# An antibody Fv against a bacterial DUF86 domain-containing protein

Target sequence: MGQRESNLLWLRDMLDHILSCQQQLEWTTDSQAVHVLTEVMLRDLDRCQRLCQGIHRRAEQHATAV

Starting Fv: VH: QVQLVQSGAEVKKPGSSVKVSCKASGYSFSNSIIHWVRQAPGQGLEWMGIINGWSGTTYYNQRFKGRVTITADESTSTAYMELSSLRSEDTAVYYCARESNYSLALAYWGQGTLVTVSS VL: DIVMTQTPLSLSVTPGQPASISCRSSQSLLSINGNTYLHWYLQKPGQSPQLLIYKASNRASGVPDRFSGSGSGTDFTLKISRVEAEDVGVYYCMQNLDFPRTFGQGTKLEIK

Predicted complex (target, then binder):
């Protein structure tokens, strides 16, 4: 499996996990549980951002090489 | 507190495979992101790969060219790293480490597993 | 791959004196979200690595305030204001901005 394919699978997995956390937040009002869920979501969003930055940077490198 | 307990030391012959386990305790595995890092004797740390503990999605260091396989079993809170086609230069201590959800750094480390590859 | 280069590779310090370790990355570790994805670890003799500093400048839980991290972009420094005997070990910088994750070569700190 290529690096780009691995990055995209990881990105999808993070997005799916964020959605799962959001769905749990619709049912959860306990403040500690909300804190944990949002902390996990913030972590996952951060990972998505870094993955996207890497994909974008490599795409720019290929575009300038052509 | 999070504890990561790894399987015991192994001695292997060149060409064989090794599978090291890493069991999480004290905290939930369901949101854990686990890394594998190795250290050859007298040398520095080398990153091997990463896995989502809940989904099993992985990312590998291409330096290992498909020789590494990382898996996870959420029901037993255990991650595994398997290294195939072993060579003498694979002799190392193998660590699992868990990301802190807050710091995003490797805040929790297993005790290490020595794998010795010799004829 | 982002290459992480530490200097010096070995450091011998008189107890009570300051120490400084440099880490340089081949690419900026600053993300557009304002975070810098550079972390420091200490591996004491015979032990697993332990997290000291995360995101360039934040001390991990339980880490004494004599440890501090600074820098941004590509140039980072770990400082120990007064070295103690328990600080002996190998210090590693690590980046997790991009895949693969990479470590510096390590800096061995010894007591003179």
């Amino acid at each position: 499996m290529g690096q780009r394919e691995s990055n995209l699978l990881w990105l999808r997995d993070m997005l799916d996990h964020i959605l799962s956390c959001q769905q749990q937040l619709e049912w959860t009002t306990d403040s500690q549980a909300v804190h944990v869920l949002t902390e996990v979501m913030l972590r996952d969003l951060d990972r998505c951002q870094r993955l996207c930055q890497g994909i974008h940077r490599r795409a720019e490198q290929h575009a300038t090489a052509v | 507190q999070v504890q990561l307990v790894q399987s015991g030391a192994e001695v292997k012959k060149p060409g064989s495979s090794v599978k090291v386990s890493c069991k999480a305790s004290g905290y939930s595995f369901s949101n854990s992101i686990i890394h594998w890092v190795r250290q050859a004797p007298g040398q520095g740390l080398e990153w091997m790969g990463i896995i989502n503990g809940w989904s099993g999605t992985t990312y590998y260091n291409q330096r290992f060219k498909g020789r590494v396989t990382i898996t996870a079993d959420e029901s037993t809170s255990t991650a595994y790293m398997e290294l195939s086609s072993l060579r003498s230069e694979d002799t190392a201590v193998y660590y699992c480490a868990r990301e802190s959800n807050y710091s995003l750094a490797l805040a929790y480390w297993g005790q290490g597993t020595l794998v010795t590859v010799s004829s | 791959d982002i290459v992480m280069t530490q200097t010096p590779l070995s450091l011998s310090v008189t107890p009570g004196q300051p120490a400084s370790i440099s880490c340089r990355s081949s690419q900026s570790l600053l993300s557009i979200n304002g975070n810098t994805y550079l972390h420091w670890y200490l591996q004491k003799p015979g032990q697993s690595p332990q997290l000291l500093i995360y995101k360039a400048s934040n001390r991990a839980s339980g880490v004494p305030d004599r440890f501090s991290g600074s820098g941004s972009g590509t140039d980072f420094t770990l400082k120990i204001s007064r070295v103690e005997a328990e600080d002996v070990g190998v210090y590693y910088c690590m980046q997790n901005l991009d895949f693969p994750r990479t470590f510096g070569q390590g800096t061995k700190l010894e007591i003179k």

The site is helical. The heavy chain (HC) covers target W10, D13 and H17 and reaches R43 and R47, while the light chain (LC) lies along the target from D46 to R58. Numbering is sequential along each chain and follows no antibody scheme.

All structures and binding outcomes here are computed, not measured. Each variant is built on and compared with the working design, the best so far, which is initially the starting Fv.

## LC CDR1 and the HC loops

The first variant replaces Y with A at LC position 37, where the tyrosine hydrogen-bonds to target D46 and rests against D46 and R50. One would expect it to bind more weakly than the working design. No reliable pose emerges, plausibly because alanine supplies neither the ring nor the hydroxyl.

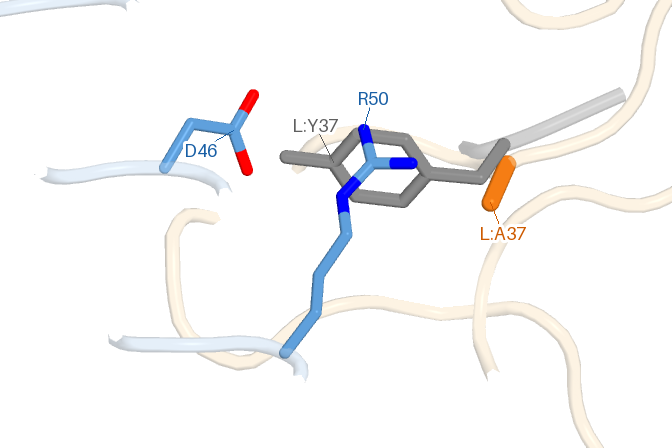
Y to A at LC position 37 near target D46 and R50, with the old side chain gray, the new one orange and target residues blue. These views use one predicted model apiece and draw its polar contacts as dashes; the text counts only contacts that most of the models share.

Next, T to E at HC position 57 accompanies S to N at LC position 31. The threonine lies against target W10 and D13, and the serine hydrogen-bonds to target Q53. The model estimates that the pair diminishes binding, and the pose is uncertain. Glutamate may repel D13, but either replacement could be responsible.

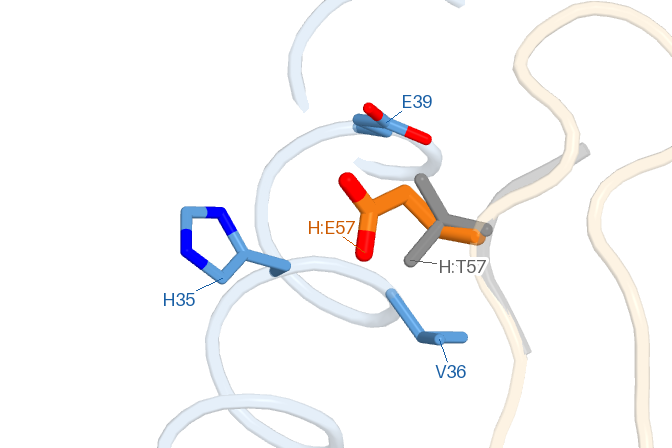
T to E at HC position 57, with the binders overlaid near target H35, V36 and E39.

S to Y at LC position 31 puts a large ring in place of the serine bonded to target Q53. Predicted binding is level with the working design, which stays. The Fv sits differently, with the tyrosine against target Q23 and E26 and hydrogen-bonded to E26, so the tie does not show that a ring fits the original site.

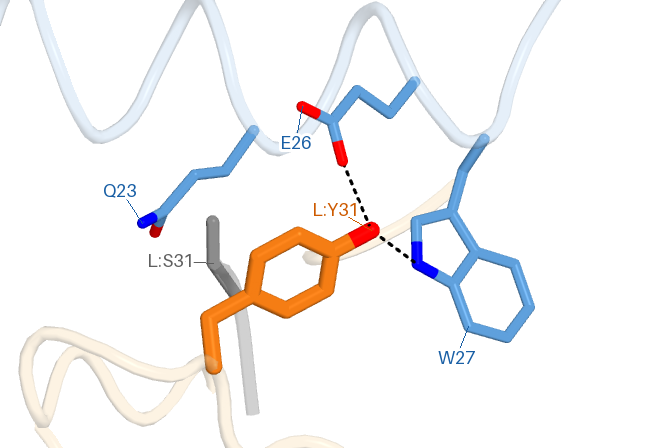
S to Y at LC position 31, with the binders overlaid near target Q23, E26 and W27.

In CDR3, L to N at HC position 104 replaces a leucine that leans on target R43 and D46. The variant is no different in modelled binding and is not kept. Asparagine only grazes target R43, D46 and R50, and HC I33 loses contact with target W10. The leucine's packing seems to contribute little.

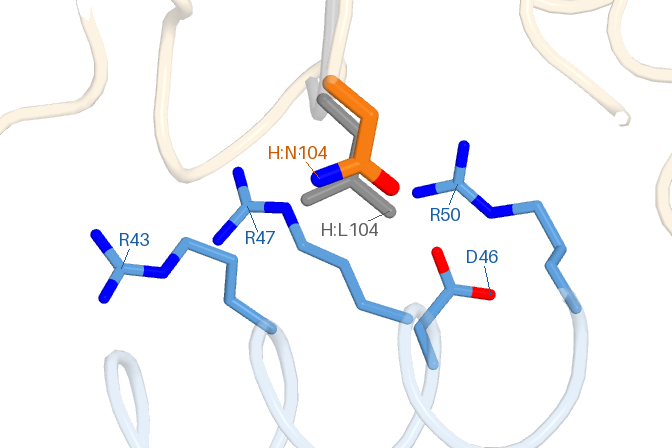
L to N at HC position 104, beside target R43, D46, R47 and R50.

S to D at HC position 55 comes with N to L at LC position 33. The serine hydrogen-bonds to target D13, and the asparagine to target D46 and Q49. This variant is predicted to associate less readily and has no dependable pose. Like charges meeting at D13, leucine's lack of a polar side chain, or both could explain it.

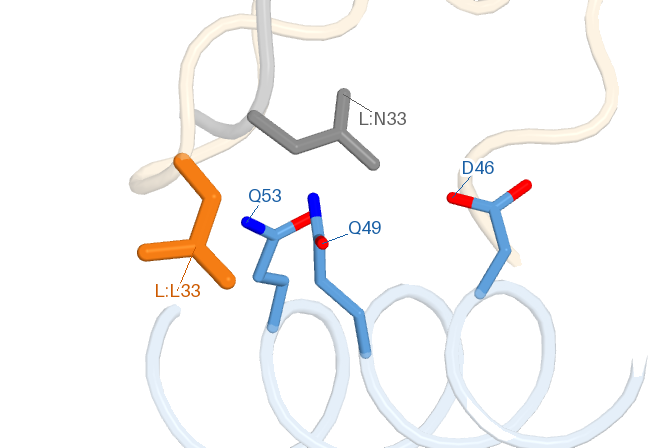
N to L at LC position 33, beside target D46, Q49 and Q53.

Y to F at LC position 37 keeps the ring that meets target D46 and R50 and removes the hydroxyl bonded to D46. One would expect weaker binding than for the working design. The model cannot place the Fv with confidence, which suggests that the ring alone is not enough and the hydrogen bond matters.

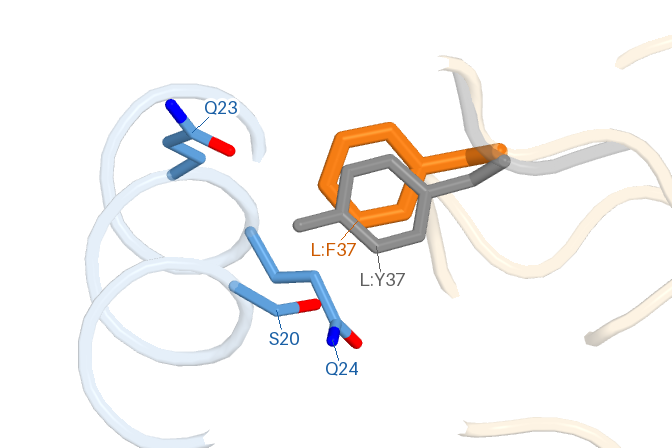
Y to F at LC position 37, with the binders overlaid near target S20, Q23 and Q24.

## The HC around target R43 and R47

One variant combines W to R at HC position 54 with E to Q at HC position 99. The tryptophan nestles against target M14, H17 and R43, and the glutamate forms a salt bridge with target R47. Estimated binding falls, and no pose is well supported. Both replacements make the HC more positive near target arginines, a likely cost alongside the loss of the ring, but their effects cannot be separated.

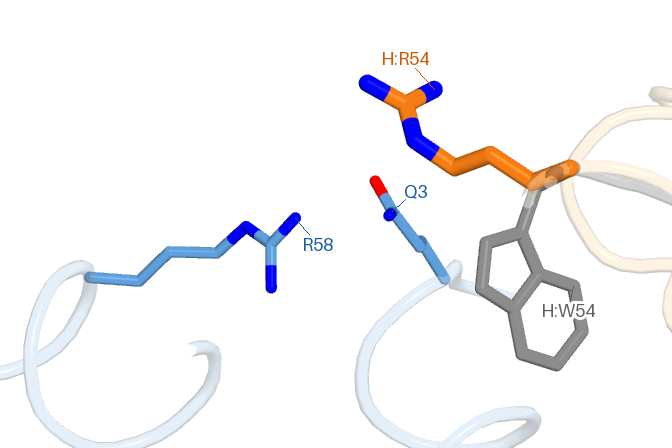
W to R at HC position 54, with the binders overlaid near target Q3 and R58.

N to D at HC position 101 and S to D at LC position 31 replace hydrogen-bond partners of target R43 and Q53, respectively. The prediction places the pair level with the working design, and neither is kept. In an altered pose, HC D101 forms salt bridges with target R43 and R47, while LC D31 touches target Q23. Gains and losses may cancel.

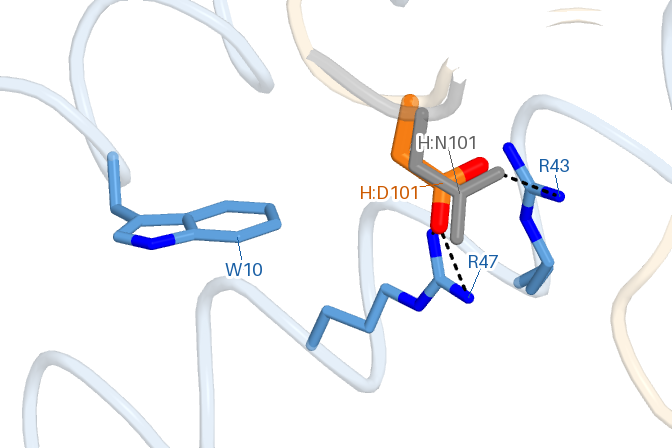
N to D at HC position 101, with the binders overlaid near target W10, R43 and R47.

Y to S at HC position 102 shrinks a CDR3 residue that only brushes target E39. The variant is a stronger predicted binder and becomes the working design. Serine is just as marginal at E39, and HC I33 no longer rests on target W10. These contacts do not explain the gain.

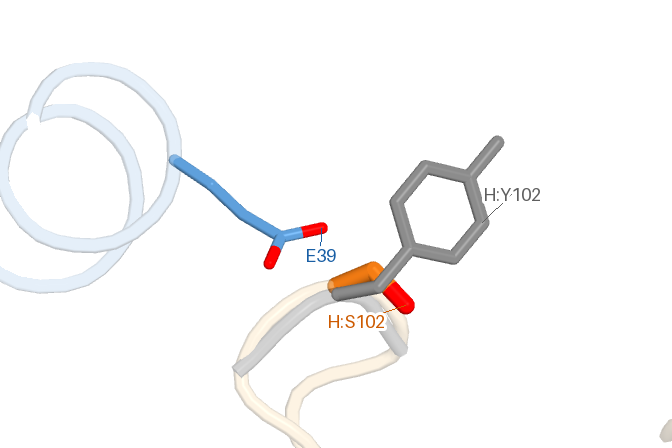
Y to S at HC position 102, beside target E39.

## The LC along target D46 to Q53

S to N at LC position 31, the hydrogen-bond partner of target Q53, now appears alone. The variant is modelled to associate less readily than the new working design, with no trustworthy pose. The longer amide may not reproduce serine's bonding geometry. Tyrosine and aspartate here occur in variants that hold level, but only in other poses.

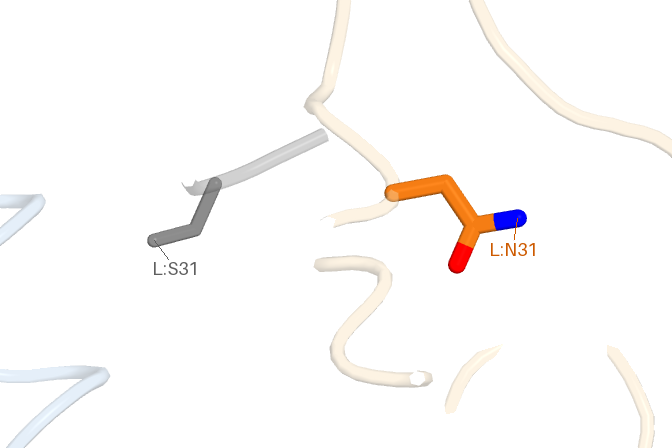
S to N at LC position 31, with the binders overlaid and no target residue near enough to draw.

S to I at LC position 31 is paired with Y to R at LC position 37, changing the residues bonded to target Q53 and D46. One would expect this variant to bind far more weakly. Its placement is unresolved. Both hydroxyls are gone and arginine may repel target R50, though neither replacement can be singled out.

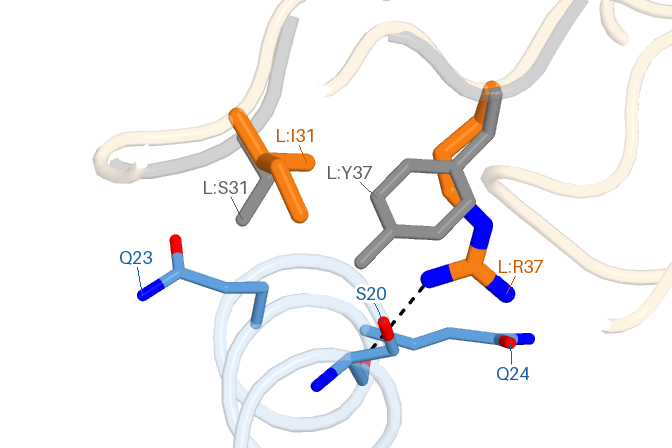
Y to R at LC position 37 and S to I at LC position 31, with the binders overlaid near target S20, Q23 and Q24.

S to T at HC position 30 comes with R to E at LC position 101. The serine has no consistent target contact, and the CDR3 arginine sits near target R47 and R50. The model estimates a large boost in binding, and both replacements enter the working design.

LC E101 forms a salt bridge with target R47, while HC T30 only skims target H17. Elsewhere, HC W54 gains a hydrogen bond to the target D13 backbone, LC N35 bonds to target D46, and LC F99 settles against R47. Turning repulsion into attraction is a plausible explanation, although no variant isolates either replacement.

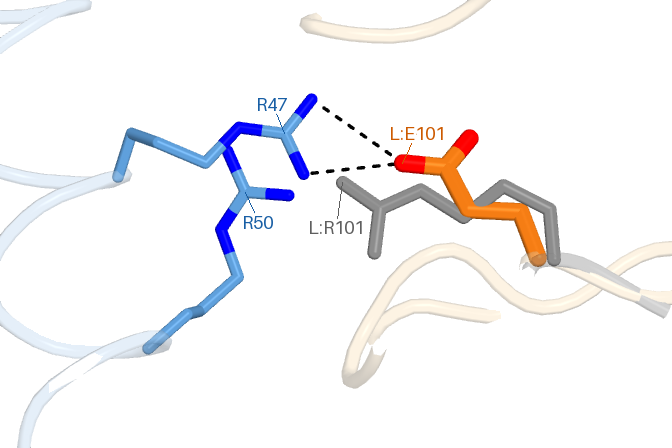
R to E at LC position 101, beside target R47 and R50.

## HC CDR3 and CDR2

L to G at HC position 104 removes the side chain lying against target R43 and D46. Computed binding is level with the working design, so leucine stays. Glycine makes no lasting contact, HC R98 comes near the like-charged target R43, and LC N35 loses its bond to D46. As with asparagine, the leucine appears dispensable.

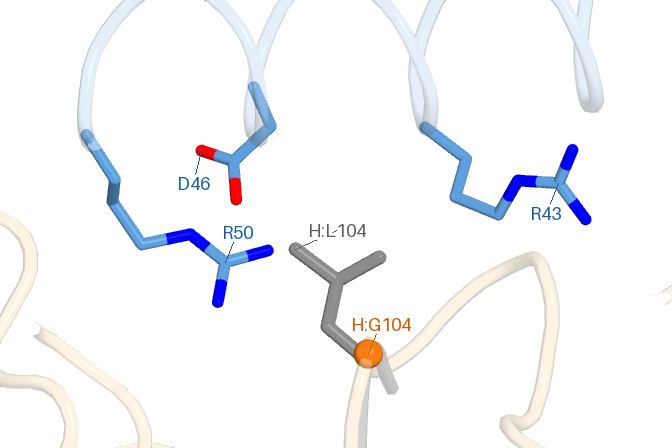
L to G at HC position 104, beside target R43, D46 and R50.

E to N at HC position 99 exchanges a salt-bridge partner of target R47 for a shorter, neutral amide. The variant is a far weaker predicted binder. The Fv shifts, leaving asparagine in faint contact with target V36. The salt bridge probably anchors the pose, which also fits the earlier loss in the variant containing glutamine here.

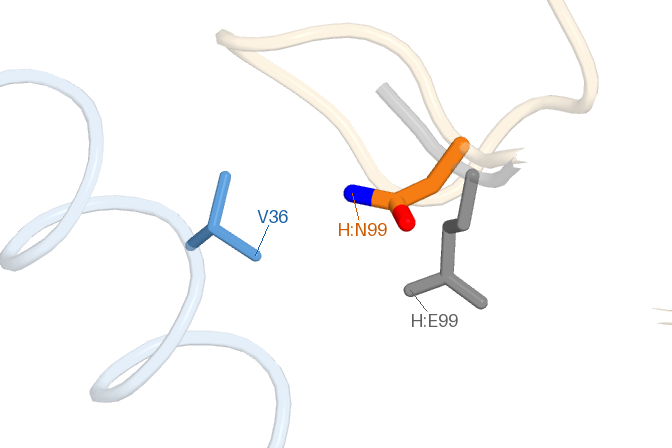
E to N at HC position 99, with the binders overlaid near target V36.

In CDR2, S to N at HC position 55 accompanies T to Y at HC position 57. Both original residues now hydrogen-bond to target D13, and the threonine also contacts target L9 and W10. The variant is predicted to associate far less readily. In a changed pose, HC N55 merely grazes target D13, D16 and H17, while HC Y57 lies against D13 and D16 and hydrogen-bonds to D16. The larger side chains may not fit the original arrangement, but their individual shares are unknown.

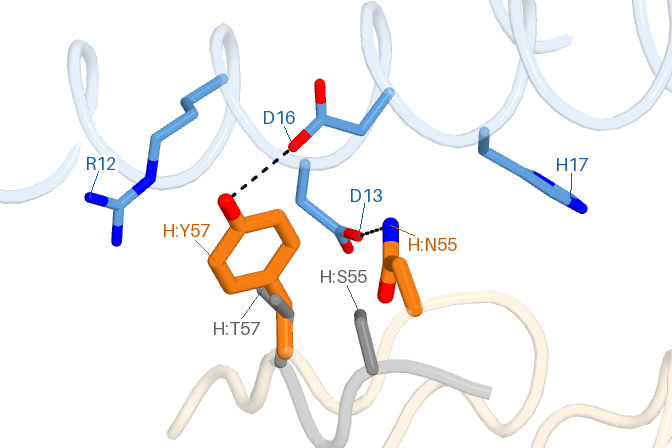
S to N at HC position 55 and T to Y at HC position 57, with the binders overlaid near target R12, D13, D16 and H17.

## The whole interface

The best design carries S to T at HC position 30, Y to S at HC position 102 and R to E at LC position 101. It is predicted to bind far better than the starting Fv, with a confidently modelled interface.

Final Fv: VH: QVQLVQSGAEVKKPGSSVKVSCKASGYSFTNSIIHWVRQAPGQGLEWMGIINGWSGTTYYNQRFKGRVTITADESTSTAYMELSSLRSEDTAVYYCARESNSSLALAYWGQGTLVTVSS VL: DIVMTQTPLSLSVTPGQPASISCRSSQSLLSINGNTYLHWYLQKPGQSPQLLIYKASNRASGVPDRFSGSGSGTDFTLKISRVEAEDVGVYYCMQNLDFPETFGQGTKLEIK

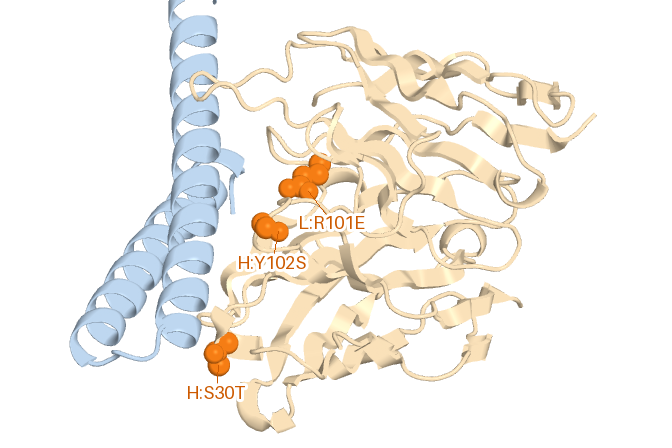
The final complex, with the target pale blue, the binder pale orange and side chains that differ from the start as orange spheres.

The predictions favor acidic side chains facing target R47, with glutamate at HC position 99 and, on the evidence of a paired replacement, at LC position 101. They favor tyrosine at LC position 37 for target D46 and, in this pose, serine at LC position 31 for target Q53. Paired variants more tentatively support small hydroxyl residues at HC positions 55 and 57 around target D13, tryptophan at HC position 54 against target M14, H17 and R43, and asparagine at LC position 33 for target Q49.

At the margins, serine is preferred to tyrosine at HC position 102, and HC position 104 tolerates asparagine or glycine. The predictions argue against positive charge facing the target's arginines, extra bulk or negative charge beside target D13, and removal of the hydroxyl that reaches target D46.